The surface this nanobody covers is a mostly helical patch on the ATP-dependent Clp protease proteolytic subunit from Rhizobiaceae. Acidic side chains lie beside a nonpolar stretch of leucine, methionine and cysteine, with a loop alongside. Every structure and outcome described here is computed, and none comes from a binding measurement.

Target sequence: MATAYIYFGRPINLDTSTSFMKAVHTLMGQNGGKLSNGEPAYLWDTLRVSIASGGGDVVAGFALYNEMTSTDVTFHTHNAAAVDSVALLPFLAGIRRTASRYSGFLLHQMTWTFPFTGQTRTQIADVTGWLGNYDHVMAQVIAERTDISFDDAQLMMRNGANLTPQQALECGVIHAIENPTKPRDAATWQV

Starting nanobody: QVQLQESGGGLVQAGGSLRLSCAASGTTLRNYRAGWYRQAPGKEREFVATIWGPSLTLYADSVKGRFTISRDNAKNTVYLQMNSLKPEDTAVYYCAVGDRSVKDLLYWGQGTQVTVSS

Structure prediction before any mutation:
């Protein structure tokens, strides 16, 4: 089984999510060909993504989740230090999920940054509805991918739950606590 | 067949403590979430506490800091320690256990009455 390694240590936004998916598509395009260093490309049936991110843009996060779950490639995701908020989305796209011993997960409700310009009551209400929809879908993703029920996910998000690796293991956010094991000469990409 | 037997309910004065137990048969609790719910007369059943494994717990705001959920996998039993009880805690308390093979399926006990007198 050949595994390619990607390190995602940046905030989630349009640029970083695009860079990640470009790395994925580049690796997929190299299957059966040659790597940039001239070595024969091996069949990549698994991409291991080590993530250390405090989250970011909710739309970019859901785009990552939807893209990762729609590809033919198997993702193994690893929490290298922090998988917080929106970063949980690309993390939960992994079918095998792990975390380093000294890492953590932060679940909280989505936020909106208002511009300094004036906002009407209707515009504020629309943002509230928009946030509610994304909170709902985030809780759905958590419930689909973990042992946390939808209602418990909503309560954890409202409370700003901070999970240790052991707690994440207990509720199915991860499948194992392990340190990263990457061969010294494994192909790696950084986002 | 999963069966749950609650015990430990009763009458207690406000400020007092009770410990509820929920013994499971027909399954092993160590791999599943377990929880407590309660229903006061004329009200809908409400969430009290959930536990996954030995350490991850979740509490309703109304009981946080006063109630503690725990489990003893060797005894296949889930506990609810209730301290600083208030008259509004009066309800029938139900144990519930999630089935790992059907993630959202909950098995329910028959309930135990807790009455807190002022």
């Amino acid at each position: 089984m050949a595994t390619a390694y990607i390190y995602f240590g940046r905030p989630i936004n349009l640029d970083t999510s695009t860079s990640f998916m470009k790395a994925v598509h580049t690796l997929m395009g190299q299957n059966g060909g040659k790597l940039s260093n001239g070595e024969p490309a091996y069949l990549w049936d698994t991409l291991r993504v080590s993530i250390a991110s405090g989250g970011g843009d909710v739309v970019a996060g859901f785009a990552l989740y939807n893209e990762m779950t729609s590809t033919d490639v198997t993702f193994h995701t690893h929490n290298a230090a922090a998988v917080d908020s929106v970063a949980l989305l690309p993390f939960l796209a992994g079918i095998r999920r792990t975390a380093s011993r000294y890492s953590g997960f932060l679940l909280h409700q989505m936020t909106w940054t208002f511009p300094f310009t004036g906002q009407t009551r209707t515009q504020i209400a629309d943002v509230t509805g928009w946030l509610g929809n994304y909170d709902h879908v985030m809780a759905q993703v958590i419930a689909e991918r973990t042992d946390i029920s939808f209602d418990d996910a909503q309560l954890m998000m409202r409370n700003g739950a901070n999970l240790t690796p052991q707690q994440a293991l207990e509720c199915g956010v991860i499948h194992a606590i392990e340190n990263p094991t990457k061969p010294r000469d494994a192909a790696t990409w950084q986002v | 067949q999963v069966q749950l037997q609650e015990s430990g309910g009763g009458l207690v004065q406000a400020g007092g403590s009770l410990r509820l137990s929920c013994a499971a048969s027909g399954t092993t609790l160590r791999n599943y979430r377990a929880g407590w719910y309660r229903q006061a007369p004329g009200k809908e059943r409400e969430f009290v506490a959930t536990i996954w494994g030995p350490s991850l717990t979740l509490y309703a705001d109304s009981v946080k800091g006063r109630f503690t959920i725990s489990r003893d996998n060797a005894k296949n039993t889930v506990y609810l320690q209730m301290n600083s009880l208030k008259p509004e805690d009066t309800a029938v308390y139900y144990c519930a256990v999630g089935d790992r093979s059907v993630k959202d399926l909950l098995y329910w006990g028959q309930g135990t009455q807790v009455t807190v007198s002022s």

Numbering is sequential along each chain, not by an antibody scheme. All mutations are in the binder, and residues numbered above 118 belong to the target. Each trial modifies the reference, the best design so far, which changes only when a variant outranks it.

What does Leu56Asn + Leu58Tyr do to CDR2? Leu56 rests against target Gln167 and Cys171, with a backbone hydrogen bond to Glu170, while Leu58 covers Asp152, Leu155 and Met156.

Prediction: The variant ranks far worse, and no reliable binding arrangement emerges. A polar amide and a bulky ring may be poor substitutes on this partly nonpolar surface.

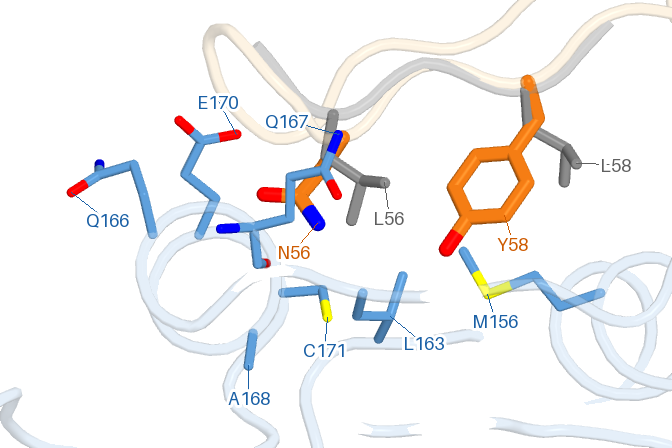
Leu56Asn + Leu58Tyr overlaid on the reference pose near Met156, Gln167 and Cys171, with old side chains gray, new ones orange and target residues blue. Each close-up shows one of several predicted models, with close polar atoms joined by dashes; the description keeps to bonds found in a majority of the models.

How does Arg30Ser fare, at a CDR1 position with no lasting target contact?

Prediction: The ranking is essentially unchanged. Ser30 also stays off the target, which probably explains the indifference.

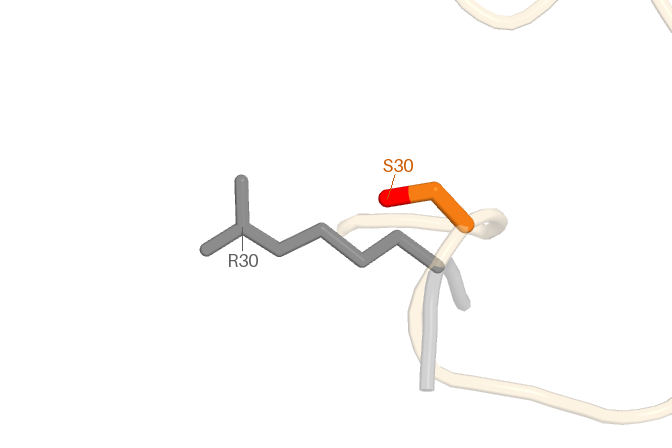
Arg30Ser, with no target residue close enough to draw.

What follows from Arg33His + Arg100Ser? Arg33 in CDR1 has no steady partner, and Arg100 in CDR3 only grazes target Asp147.

Prediction: Predicted affinity falls sharply, and the binder cannot be placed with confidence. Losing positive charge near an acidic surface may matter, but the sparse contacts do not explain the drop.

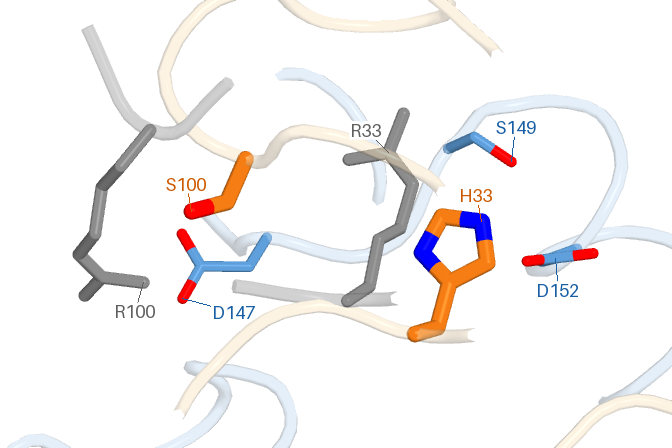
Arg33His + Arg100Ser beside target Asp147, Ser149 and Asp152.

What happens with Trp52Tyr, where the CDR2 tryptophan lies against target Asp152, Met156, Glu170 and Cys171?

Prediction: This design ranks far better and becomes the reference. Tyr52 contacts Ile148, Asp152, Glu170 and Cys171, and hydrogen-bonds to Asp152 and the Ser149 backbone. Tyrosine likely keeps aromatic packing while bringing a hydroxyl within reach of polar partners.

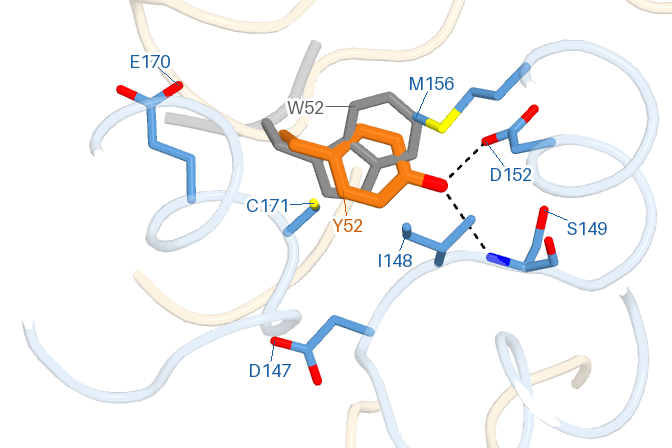
Trp52Tyr among target Ile148, Ser149, Asp152 and Cys171.

What does Ser55Thr + Tyr59Gln bring? Ser55 hydrogen-bonds to target Glu170 through both backbone and side chain, and Tyr59 brushes Leu155.

Prediction: The pair ranks level with the reference. Thr55 keeps both bonds and Gln59 remains marginal, consistent with threonine's hydroxyl standing in for serine's.

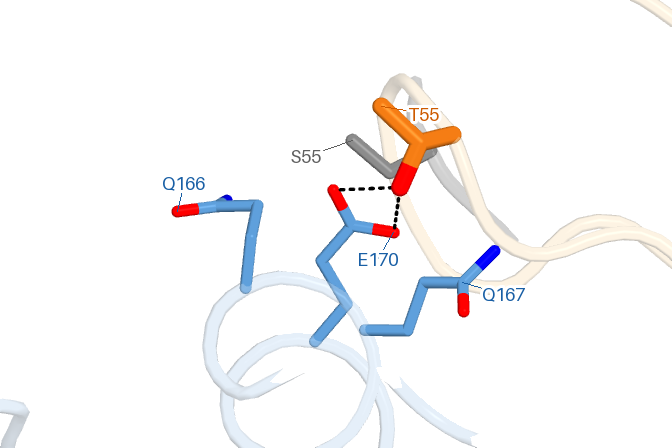
Ser55Thr near target Gln166, Gln167 and Glu170.

How does Gly53Asn + Leu58Phe compare? Gly53 scarcely reaches target Glu170, while Leu58 now sits on Asp152 and Met156.

Prediction: The calculation strongly disfavors it and finds no dependable pose. The ring may crowd the target helix, or the binder loop may need glycine's flexibility.

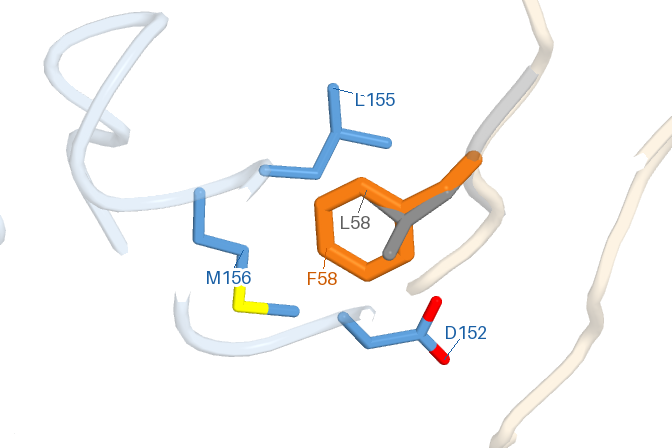
Leu58Phe overlaid on the reference pose by target Asp152, Leu155 and Met156.

What is the effect of Tyr52Arg, replacing the residue that hydrogen-bonds to target Ser149 and Asp152?

Prediction: The variant is predicted to bind much more weakly, without a settled pose. Although its charge complements Asp152, flexible arginine probably cannot reproduce the ring's fit.

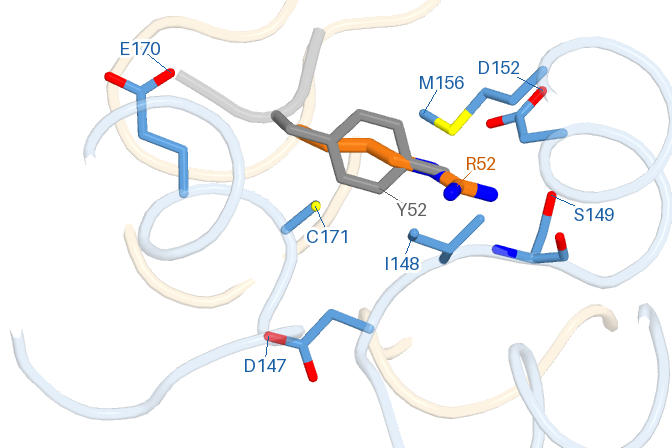
Tyr52Arg overlaid on the reference pose near target Ser149, Asp152 and Glu170.

Where does Gly53Phe + Leu58Val land, given glycine's faint contact with target Glu170 and leucine's packing against Asp152 and Met156?

Prediction: It ranks far worse. Phe53 still hardly reaches Glu170, Val58 touches Asp152, Leu155 and Met156, and binder Tyr52 loses its Glu170 contact. A distorted loop or a poorer fit of the shorter valine could be responsible.

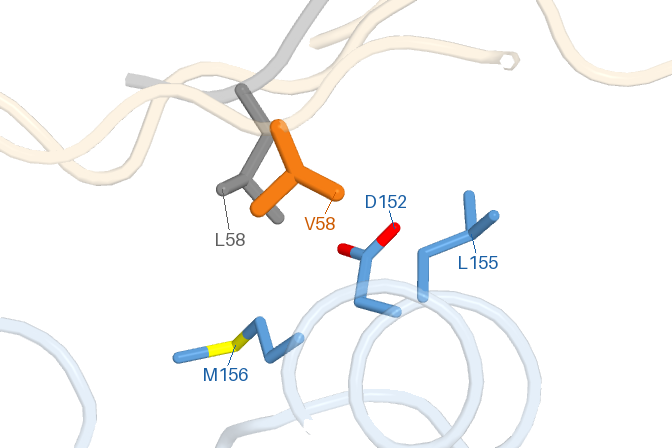
Leu58Val against target Asp152, Leu155 and Met156.

What about Leu58Met + Arg100Phe? Leu58 meets target Asp152 and Met156, and in this reference Arg100 forms a salt bridge with Asp147.

Prediction: The pair is predicted to diminish binding. Met58 keeps leucine's partners and adds Leu155, while Phe100 touches Asp147 but cannot pair with its charge. Either the lost bridge or methionine's flexibility may carry the cost.

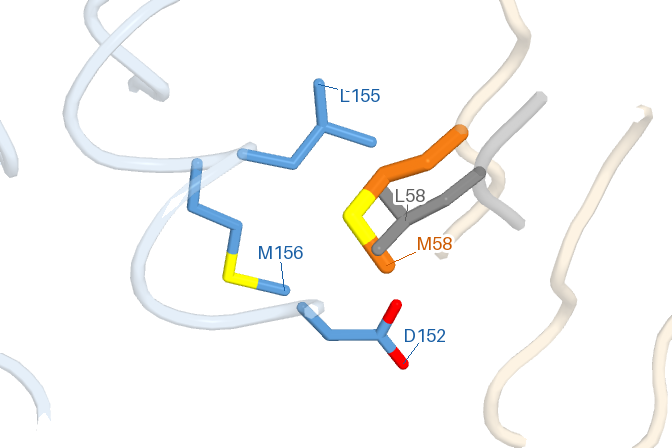
Leu58Met beside target Asp152, Leu155 and Met156.

What comes of Arg33Gln + Leu58Ile, with Arg33 skimming target Asp147 and Ser149, and Leu58 on Asp152 and Met156?

Prediction: Predicted affinity falls steeply. Gln33 stays peripheral and Ile58 adds Leu155, but binder Arg100 loses its salt bridge and Thr50 its contact with Asp152. Isoleucine's branching near the backbone may shift the fit, though this trial cannot separate the mutations.

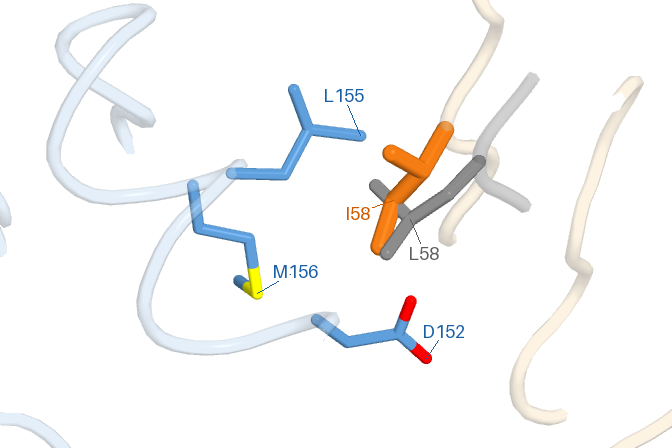
Leu58Ile facing target Asp152, Leu155 and Met156.

How does Arg33Ser + Leu58Asp do, replacing the same peripheral arginine and the leucine over target Asp152 and Met156?

Prediction: It is heavily disfavored by the calculation, with no convincing complex. Asp58 would remove nonpolar packing and put a negative charge beside Asp152, a likely repulsion.

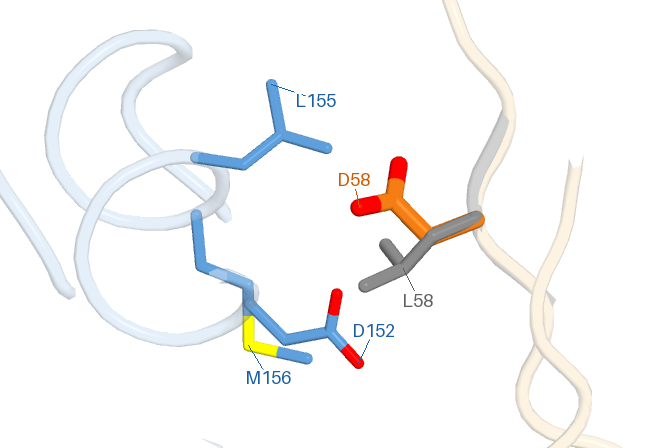
Leu58Asp overlaid on the reference pose by target Asp152, Leu155 and Met156.

What does Tyr52Asn do, where tyrosine packs against target Ile148 and Cys171 and bonds to Ser149 and Asp152?

Prediction: The design ranks far worse, and its placement is uncertain. Asparagine can hydrogen-bond, but probably lacks the reach and packing surface of tyrosine.

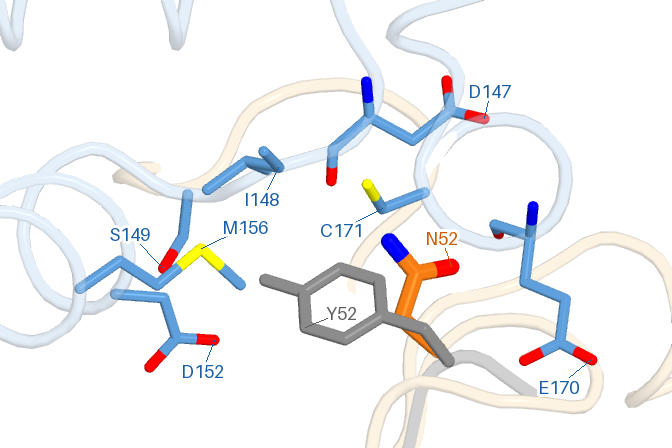
Tyr52Asn overlaid on the reference pose near target Ile148, Ser149 and Asp152.

What results from Leu56Met + Lys103Ser? Leu56 contacts target Met156, Gln167 and Cys171, and Lys103 in CDR3 hydrogen-bonds to the Thr146 backbone.

Prediction: Predicted affinity holds about steady. Met56 extends its packing to Leu163 and Glu170, while Ser103 loses the hydrogen bond. The changes may each be mild, or they may offset one another.

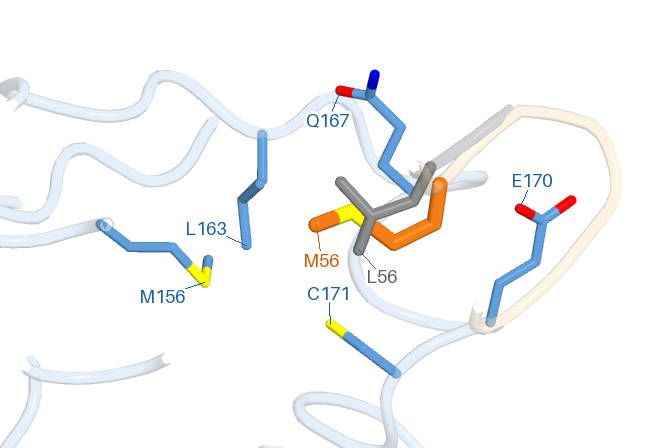
Leu56Met among target Met156, Leu163, Gln167 and Cys171.

How does Thr50Arg + Arg100Ile turn out? Thr50 rests on target Asp152, and Arg100 pairs with Asp147.

Prediction: It ranks about the same. Arg50 forms a salt bridge with Asp152 as Ile100 loses steady contact, so one charge pair plausibly replaces another.

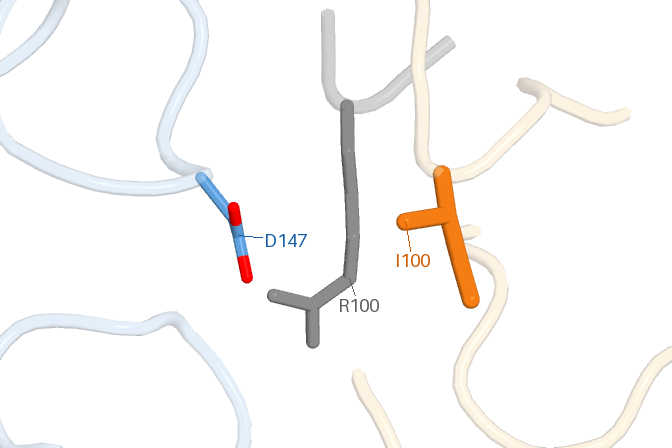
Arg100Ile with target Asp147.

What does Ser55Thr + Gly98Arg change? Ser55 bonds to target Glu170, whereas Gly98 in CDR3 has no stable contact.

Prediction: The variant is predicted to bind more tightly and becomes the reference. Thr55 keeps the Glu170 bonds, packs against Gln166 and Glu170, and adds a backbone hydrogen bond to Gln167. Arg98 lightly touches the target loop around Asp147. Since Ser55Thr brings no gain in its earlier pairing, the added charge may be helping, but neither mutation is tested alone.

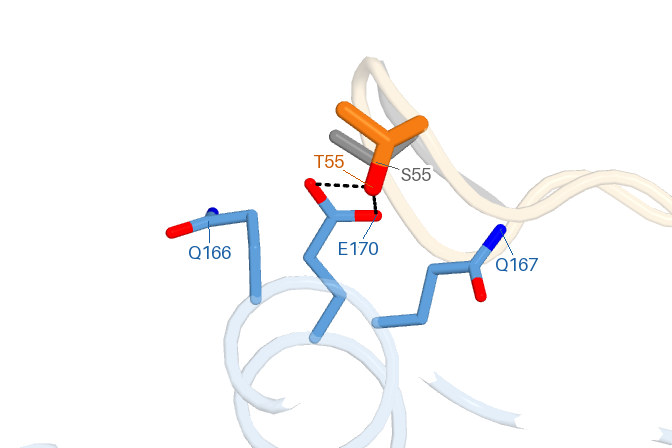
Ser55Thr beside target Gln166, Gln167 and Glu170.

What happens with Leu56Trp, where leucine lies among target Met156, Gln167 and Cys171?

Prediction: The mutation is predicted to diminish binding greatly, leaving no trustworthy pose. A site that accommodates leucine or methionine is probably too tight for a rigid indole.

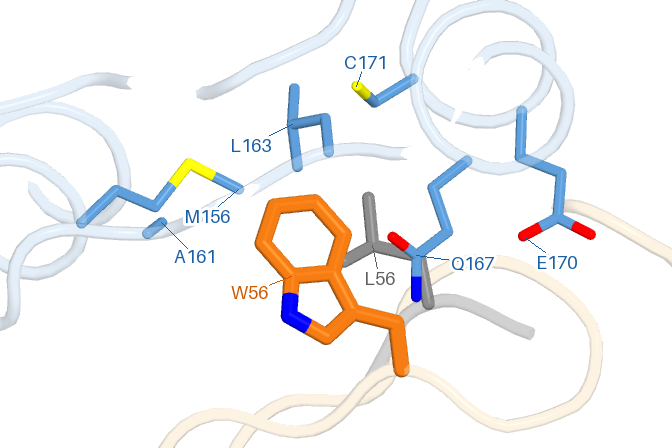
Leu56Trp overlaid on the reference pose among target Met156, Leu163 and Cys171.

How does Pro54Gly + Arg98Lys fare? Pro54 leans on target Glu170, and Arg98 brushes Asp147, Ile148 and Ser149.

Prediction: It ranks worse. Gly54 gains a backbone hydrogen bond to Glu170, but Lys98 has no lasting contact and binder Thr55 lets go of Gln166 and Gln167. A looser CDR2 or the loss of arginine's broad charged tip could explain this.

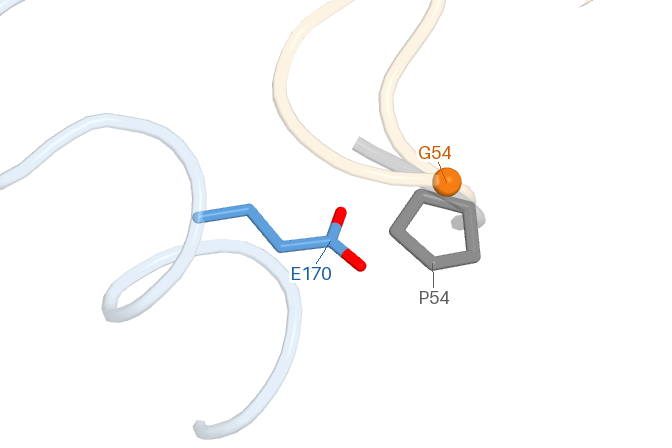
Pro54Gly next to target Glu170.

What follows from Arg33Val + Pro54Asn? Arg33 now forms a salt bridge with target Asp152, and Pro54 lies against Glu170.

Prediction: The pair is favored by the calculation and becomes the reference. Val33 has no steady contact, while Asn54 makes a backbone hydrogen bond to Glu170. Binder Leu56 reaches Leu163, and Arg100 bonds to the Leu169 backbone. The loops may settle well enough to outweigh the lost bridge. The new bond at position 54 is not a sufficient explanation, since Gly54 makes it too.

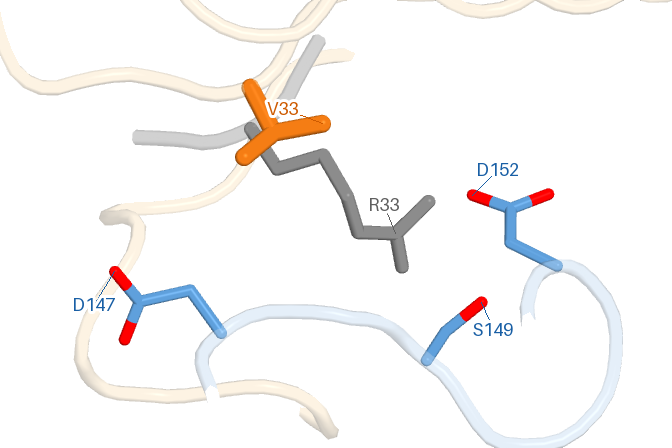
Arg33Val near target Asp147, Ser149 and Asp152.

The best design overall carries Arg33Val + Trp52Tyr + Pro54Asn + Ser55Thr + Gly98Arg. It ranks far better than the start, and its interface is predicted with confidence.

Final sequence: QVQLQESGGGLVQAGGSLRLSCAASGTTLRNYVAGWYRQAPGKEREFVATIYGNTLTLYADSVKGRFTISRDNAKNTVYLQMNSLKPEDTAVYYCAVRDRSVKDLLYWGQGTQVTVSS

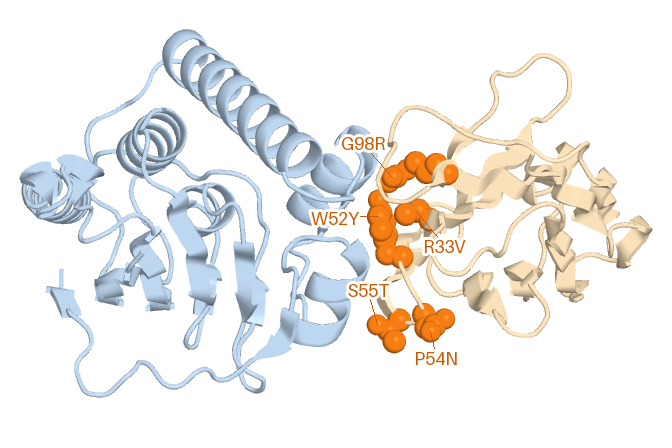
The final complex, with the target pale blue, the binder pale orange and mutated side chains as orange spheres.

The predictions favor an interface built around CDR2. Position 52 gives the clearest lesson: tyrosine, packing its ring while bonding to target Ser149 and Asp152, far outranks tryptophan, arginine and asparagine. Binder positions 54 to 56 hold target Glu170 through backbone hydrogen bonds, joined by a small hydroxyl side chain at 55. Position 56 suits a medium nonpolar residue such as leucine or methionine. Leucine is the safest choice at 58, where every replacement ranks worse, though always alongside another mutation.

Around this core, the favored design sets Arg98, Arg100 and Lys103 against the target region around Asp147, while framework Phe47 covers target Leu155 and Asp61 pairs with target Arg158. Individual charges appear negotiable, since some variants lose Arg33, Arg100 or Lys103 without ranking worse. The predictions argue against tryptophan at 56 and, less certainly, against replacing Gly53 or putting an aromatic or acidic side chain at 58.